A nanobody against a Flavobacteriaceae HMA domain protein

An isoleucine in a loop, flanked by an aspartate and a valine, lay at the centre of this site on an HMA domain-containing protein from Flavobacteriaceae. The binder was a 123-residue nanobody, and numbering is sequential along each chain rather than by an antibody scheme. All structures and effects on binding described here came from computation, and none from experiment.

Target sequence, possibly one domain of the protein: MEQLQTITFGVQGNCGMCKSTIEKSVNSVNGVSNSVWESEKKEIEISFNASKTNETAIHNAIAASGYRTDIVPENEEAYKNLPGCCKYTK

Starting nanobody: QVQLQESGGGLVQAGDSLRLSCAASGRISPDYYMGWFRQAPGKEREFVAASGKYTFYADSVKGRFTISRNNAKNTVYLQMNSLKPEDTAVYYCVAYAPTSRGSGRYRRYDLYWGQGTQVTVSS

Predicted starting complex, target first:
């Protein structure tokens, strides 16, 4: 039985390149159907199947790509490897 | 306002276990996350674990540390097994209190910090 949910939480980032990386990382999580990150609000909205994934897996995927969420700080090595325009103020 | 008090730190040998506790003053709803950060000498404070609706661990401690909560006591615990010298740090309790600023902001939480408890792991 599908358990469709939509969640919203904070994600740091600066630019359109950040948007692409953040959304790609989230959309690669099994069970996510859609995600939209808004650069002005620094907020991501995600639609997913809760029987396949959860908020923890999504936060971890974003952090692993180098972007900080409102619960989980960024992976430091991934952050260091971001393009200069993507290096948000920590 | 949340006040946090850590306990359970100390000096142990590599391979030993310790259990940290952190008691919060006042009522903490299930919407709060509570967790732990640590700061080793000369390093920045780093995330260790957080517990709320979901549970989060830093990769460096996953499989060795377990976070748990007793909501009736407003207390969070960090069970630290298989300790290594690299785990030596001041461990800070943190509460992620929901912000009143509304949705759409980068942070859903304001962070409140304890005073820290020293954990030293000798080889």
């Amino acid at each position: 039985m599908e358990q469709l949910q939509t969640i919203t939480f904070g994600v740091q980032g600066n630019c359109g390149m950040c948007k692409s990386t953040i959304e790609k990382s989230v959309n690669s999580v099994n069970g996510v159907s859609n995600s939209v990150w808004e650069s002005e609000k620094k907020e991501i909205e995600i639609s997913f199947n809760a029987s396949k994934t959860n908020e923890t897996a999504i936060h971890n995927a974003i952090a692993a790509s180098g972007y900080r969420t409102d619960i989980v700080p960024e992976n430091e090595e991934a952050y260091k490897n971001l393009p200069g325009c993507c290096k948000y103020t920590k | 306002q949340v006040q946090l008090q850590e306990s359970g730190g100390g000096l142990v040998q590599a391979g030993d276990s310790l259990r940290l506790s952190c008691a919060a003053s006042g009522r903490i709803s299930p919407d709060y996350y509570m967790g732990w950060f640590r700061q080793a000498p000369g390093k920045e404070r780093e995330f260790v674990a957080a517990s709320g609706k979901y549970t989060f661990y830093a990769d460096s401690v996953k499989g060795r540390f377990t976070i748990s909560r007793n909501n009736a006591k407003n207390t969070v615990y960090l069970q630290m097994n298989s300790l290594k010298p690299e785990d030596t740090a001041v461990y800070y309790c943190v509460a992620y209190a929901p912000t009143s600023r509304g949705s759409g902001r980068y942070r859903r939480y304001d962070l409140y910090w304890g005073q820290g408890t020293q954990v030293t792991v000798s080889s």

That isoleucine, target I71, was surrounded by the nanobody's Y33, F56, Y96 and Y109, while framework residues F37 and F47 covered target P73. Around this patch lay the target's charged E43, E55, R68 and D70. Each mutant was made from the current lead, initially the starting design, and compared with it.

1. Y96L, in CDR3, ranked far worse. The tyrosine had rested against target I71 and hydrogen-bonded to its backbone, whereas the mutant could not be placed with confidence. Leucine is hydrophobic but shorter and has no hydroxyl, so the loss of either the ring or the hydrogen bond may have been responsible.

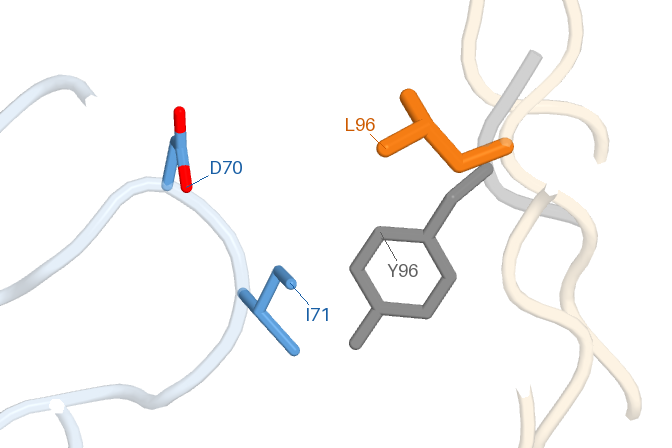
Y96L overlaid on the earlier pose near target D70 and I71, with the old side chain gray, the new one orange and target residues blue. Only one of the repeated predictions is pictured each time, with dashes for its possible hydrogen bonds; the text counts only contacts that most of the models share.

2. With Y33P in CDR1, the prediction fell far behind. Y33 had also leaned on target I71, and without it no reliable complex emerged. Proline removes the aromatic surface and constrains the backbone, either of which could explain the result.

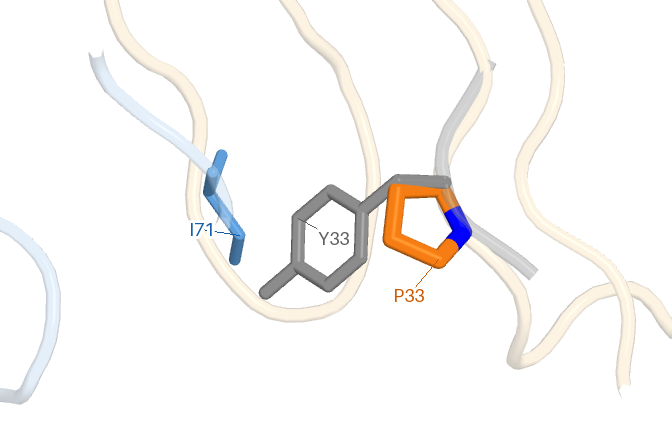
Y33P overlaid on the earlier pose beside target I71.

3. Y54L in CDR2 together with Y109P in CDR3 ranked about level with the lead and was not kept. Leucine retained the contact with target E55, while proline touched target D70 but no longer I71. The pose shifted: binder K53 gained a salt bridge to E55, binder R108 lost its own along with a contact to target F9, and binder Y106 left target V11.

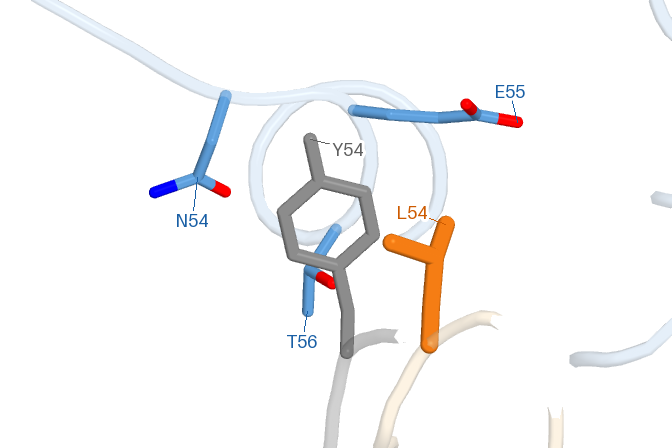
Y54L with target N54, E55 and T56.

4. Y54L alone came out ahead and became the current lead. Leucine lay against target E55 as tyrosine had, and binder R108 lost its salt bridge to that glutamate, so the contacts did not explain the gain. By comparison, Y109P had probably cancelled this benefit in the previous mutant.

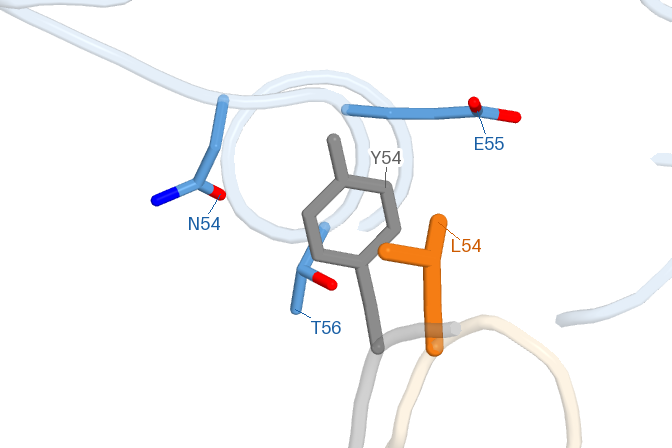
The single edit Y54L beside target N54, E55 and T56.

5. F56W, in CDR2, ranked far worse. The phenylalanine had nestled among target T56, H59, I71 and V72, between a helix and the central loop. With tryptophan the binding mode became uncertain, perhaps because the larger ring did not fit that space.

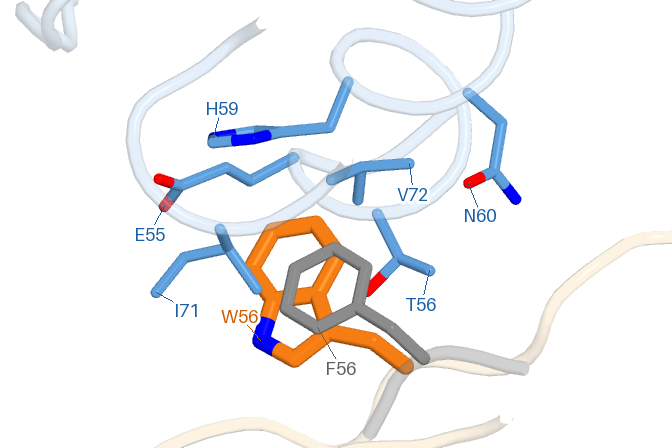
F56W with target E55, T56, H59, N60, I71 and V72.

6. The Y33K mutant came out far behind. Lysine replaced the ring against target I71 with a flexible, charged chain, and no dependable pose was found. Since lysine does not constrain the backbone as proline does, the missing ring was the simpler explanation for both mutants.

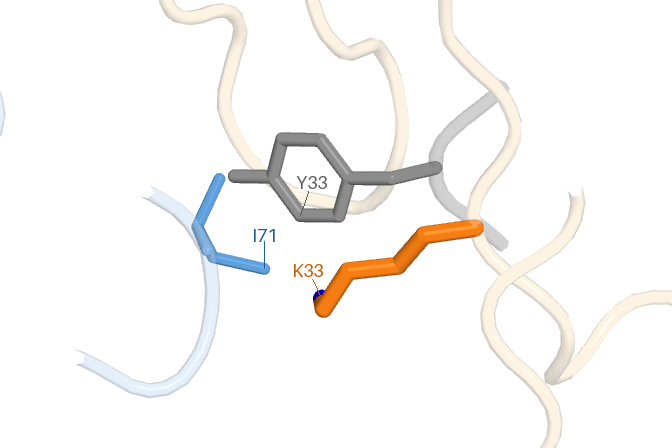
Y33K beside target I71.

7. Combining Y96L with Y106N, both in CDR3, gave a far worse ranking. Y106 had spread across target G10, V11, Q12 and K42, a surface that asparagine would struggle to cover. The complex was poorly defined, but Y96L had done that alone, so the effect of Y106N remained unknown.

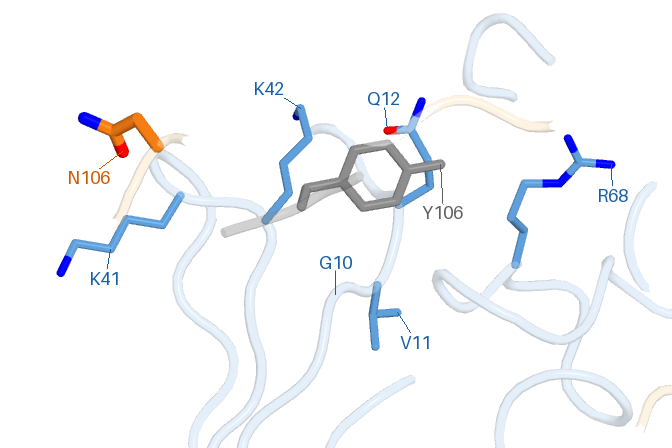
Y106N overlaid on the earlier pose near target G10, V11, Q12, K41, K42 and R68.

8. F56H left the nanobody far behind in the prediction. Histidine offered a smaller, more polar ring to target T56, H59, I71 and V72, and the mutant had no convincing placement. Taken with tryptophan, this suggested that the space suited phenylalanine's size and nonpolar character, and that aromaticity alone was not enough.

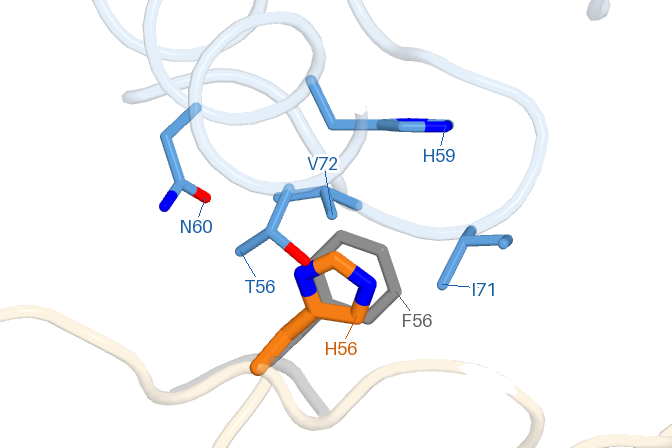
F56H overlaid on the earlier pose among target T56, H59, N60, I71 and V72.

9. F56Y paired with the CDR3 edit R108D ranked far worse. The first added a hydroxyl to the ring beside target H59 and V72. The second reversed the charge of an arginine that had touched target F9 and formed a salt bridge with target D70. Either could have caused the loss of a well-defined pose.

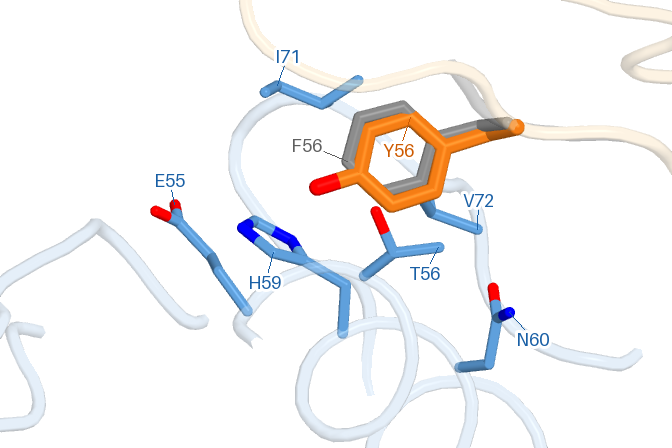
F56Y overlaid on the earlier pose near target E55, T56, H59, N60, I71 and V72.

10. T99K and Y109R, both in CDR3, ranked better, and both were carried forward in the new lead. T99 had made no lasting contact, whereas lysine formed a salt bridge with target E43. R109 kept the tyrosine's contact with target I71 and paired with target D70. Elsewhere, binder K53 bridged to target E55, binder R108 hydrogen-bonded to the backbone of target T89 but approached the like-charged target R68, and binder E44 lost its bridge to target K90. Matching positive side chains to the acidic rim plausibly helped, though neither edit could be credited separately.

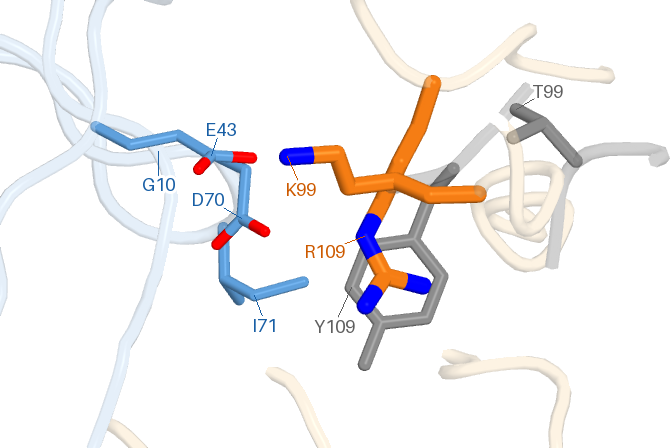
Y109R and T99K with target G10, E43, D70 and I71.

11. Y96H with Y106D came out far behind the new lead. Histidine probably lacked the reach for tyrosine's hydrogen bond to the target I71 backbone, and aspartate removed the ring that lay on target Q12 and K42. No trustworthy pose remained, and the blame could not be divided.

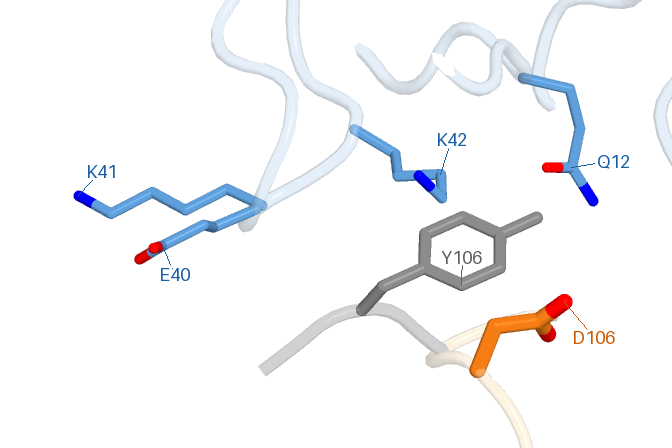
Y106D overlaid on the earlier pose near target Q12, E40, K41 and K42.

12. The ranking was far worse for Y33A with R109D. Both original side chains had touched target I71, and the arginine had also paired with target D70. Alanine removed a ring, while aspartate would face another negative charge. The mutant could not be positioned reliably, which either edit might explain.

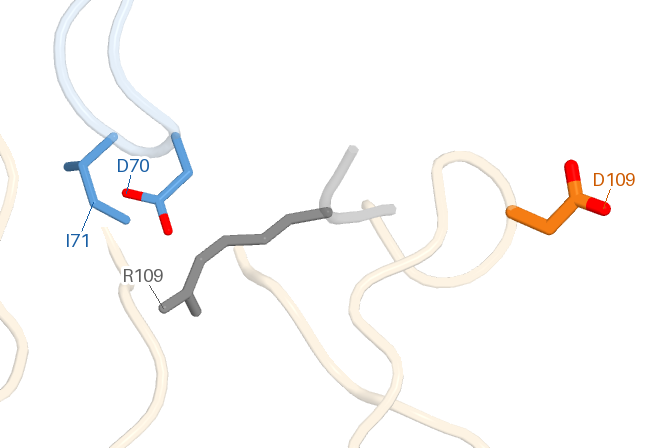
R109D overlaid on the earlier pose beside target D70 and I71.

13. Y33F and R108Y together ranked far worse. Phenylalanine preserved the ring that had met target I71, dropping only the hydroxyl. Tyrosine at 108 removed the charge near target R68, but also the arginine that had hydrogen-bonded to target T89. The pose became uncertain, so any relief of repulsion was evidently insufficient.

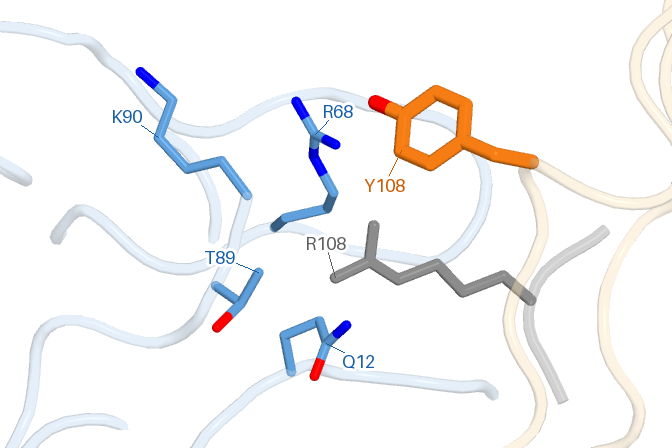
R108Y overlaid on the earlier pose near target Q12, R68, T89 and K90.

14. K53L, in CDR2, fell far behind the lead. The lysine had formed a salt bridge with target E55, while leucine made no persistent contact, and binder Y106 picked up one with target G10. As a single edit, this pointed to the charge pair as an important part of the lead's interface.

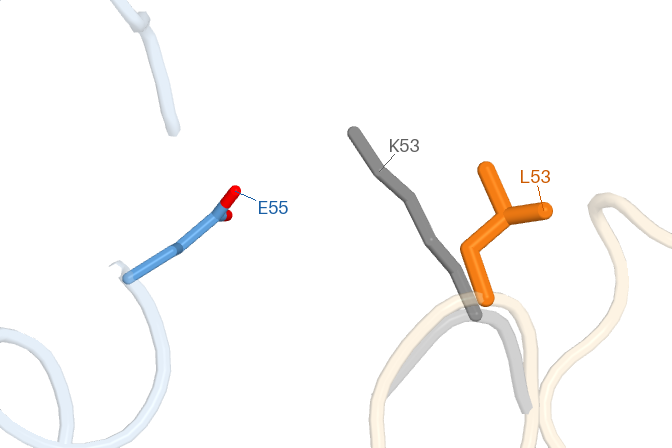
K53L beside target E55.

15. Pairing Y33F with R108S also ranked far worse. Serine was probably too short to replace arginine's hydrogen bond to target T89, and the complex was again ill defined. Because this mutant shared Y33F with the R108Y mutant, it remained unclear whether the hydroxyl at 33, the arginine or both mattered.

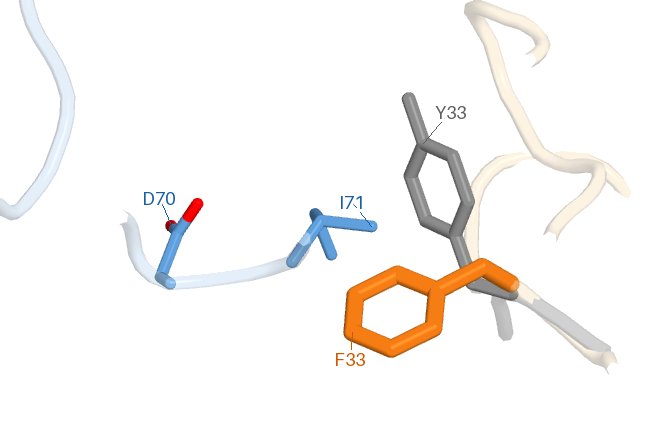
Y33F overlaid on the earlier pose near target D70 and I71.

16. Y96R with Y106F came out far behind. Phenylalanine was a modest change against target Q12 and K42, but arginine put a flexible, charged group where tyrosine had held target I71. No credible pose resulted. Position 96 was the likelier cause given Y96L, although this pair could not establish that.

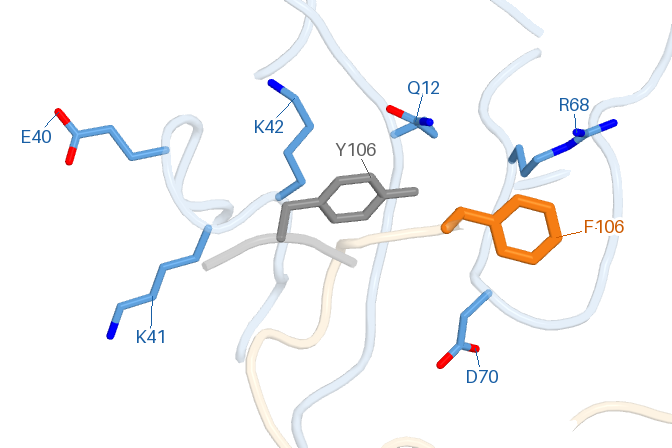
Y106F overlaid on the earlier pose near target Q12, E40, K41, K42, R68 and D70.

17. L54I ranked worse, and leucine stayed. Isoleucine still touched target E55, and the backbone of binder T55 gained a hydrogen bond to target T56, so the contacts gave no clear reason. Branching closer to the backbone may have suited this loop less well.

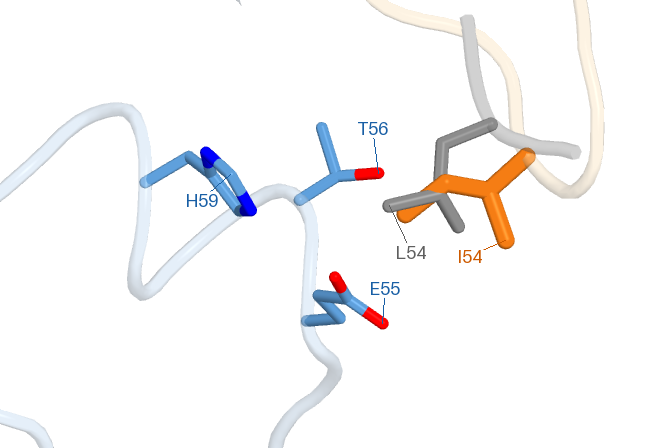
L54I with target E55, T56 and H59.

18. G104E, in CDR3, made little difference to the ranking and was not adopted. Like glycine, glutamate only grazed target K41 and formed no salt bridge with it. Binder K99 lost its bridge to target E43, which hinted that this pair was not essential.

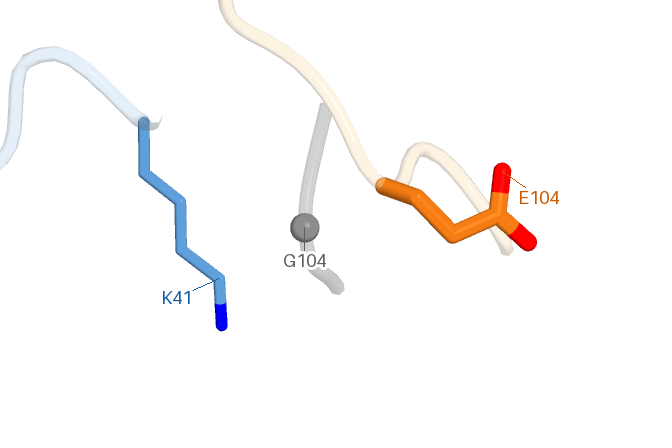
G104E beside target K41.

19. F56V with R109N ranked far worse. Valine offered much less surface to target T56, H59, I71 and V72, and asparagine could not supply the salt bridge to target D70. The mutant had no dependable placement, and the two effects could not be separated.

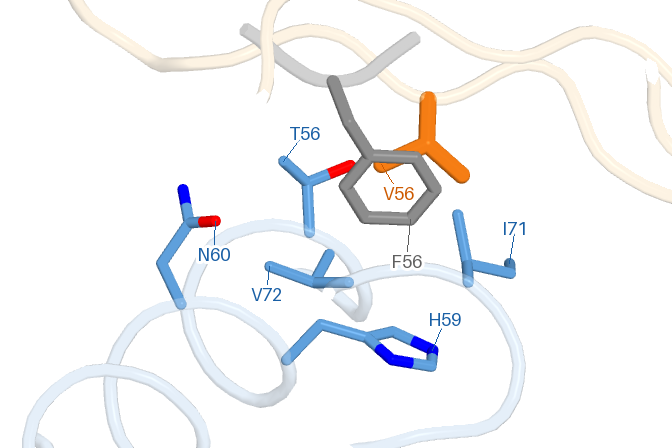
F56V overlaid on the earlier pose among target T56, H59, N60, I71 and V72.

The best design was mutant 10, carrying Y54L, T99K and Y109R. It ranked far better than the start, although its predicted interface was only moderately confident.

Final nanobody: QVQLQESGGGLVQAGDSLRLSCAASGRISPDYYMGWFRQAPGKEREFVAASGKLTFYADSVKGRFTISRNNAKNTVYLQMNSLKPEDTAVYYCVAYAPKSRGSGRYRRRDLYWGQGTQVTVSS

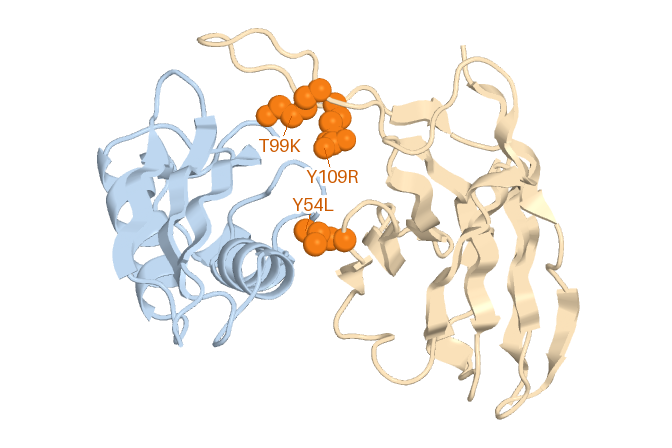
The final complex, with the target pale blue, the binder pale orange and side chains that differ from the start as orange spheres.

For this target, the predictions favored an aromatic core around I71: binder Y33 against its side chain, Y96 hydrogen-bonded to its backbone, and F56 reaching across to target H59 and V72. Every mutant that altered one of these ranked far worse, including single edits at each. Binder F37 and F47 covered target P73 but were never varied.

At the rim, the predictions favored positive side chains facing the target's acids: binder K53 at E55 and, as a jointly tested pair, R109 at D70 and K99 at E43. Leucine was preferred to tyrosine or isoleucine at binder position 54. Binder Y106 and R108 were only changed alongside core residues, so their own requirements stayed open, and like charges remained close between binder R108 and target R68, and between binder E44 and target E76. The changes to avoid were resizing the core rings or replacing them with polar groups, removing the charge at binder position 53 and, less certainly, placing an acid opposite target D70.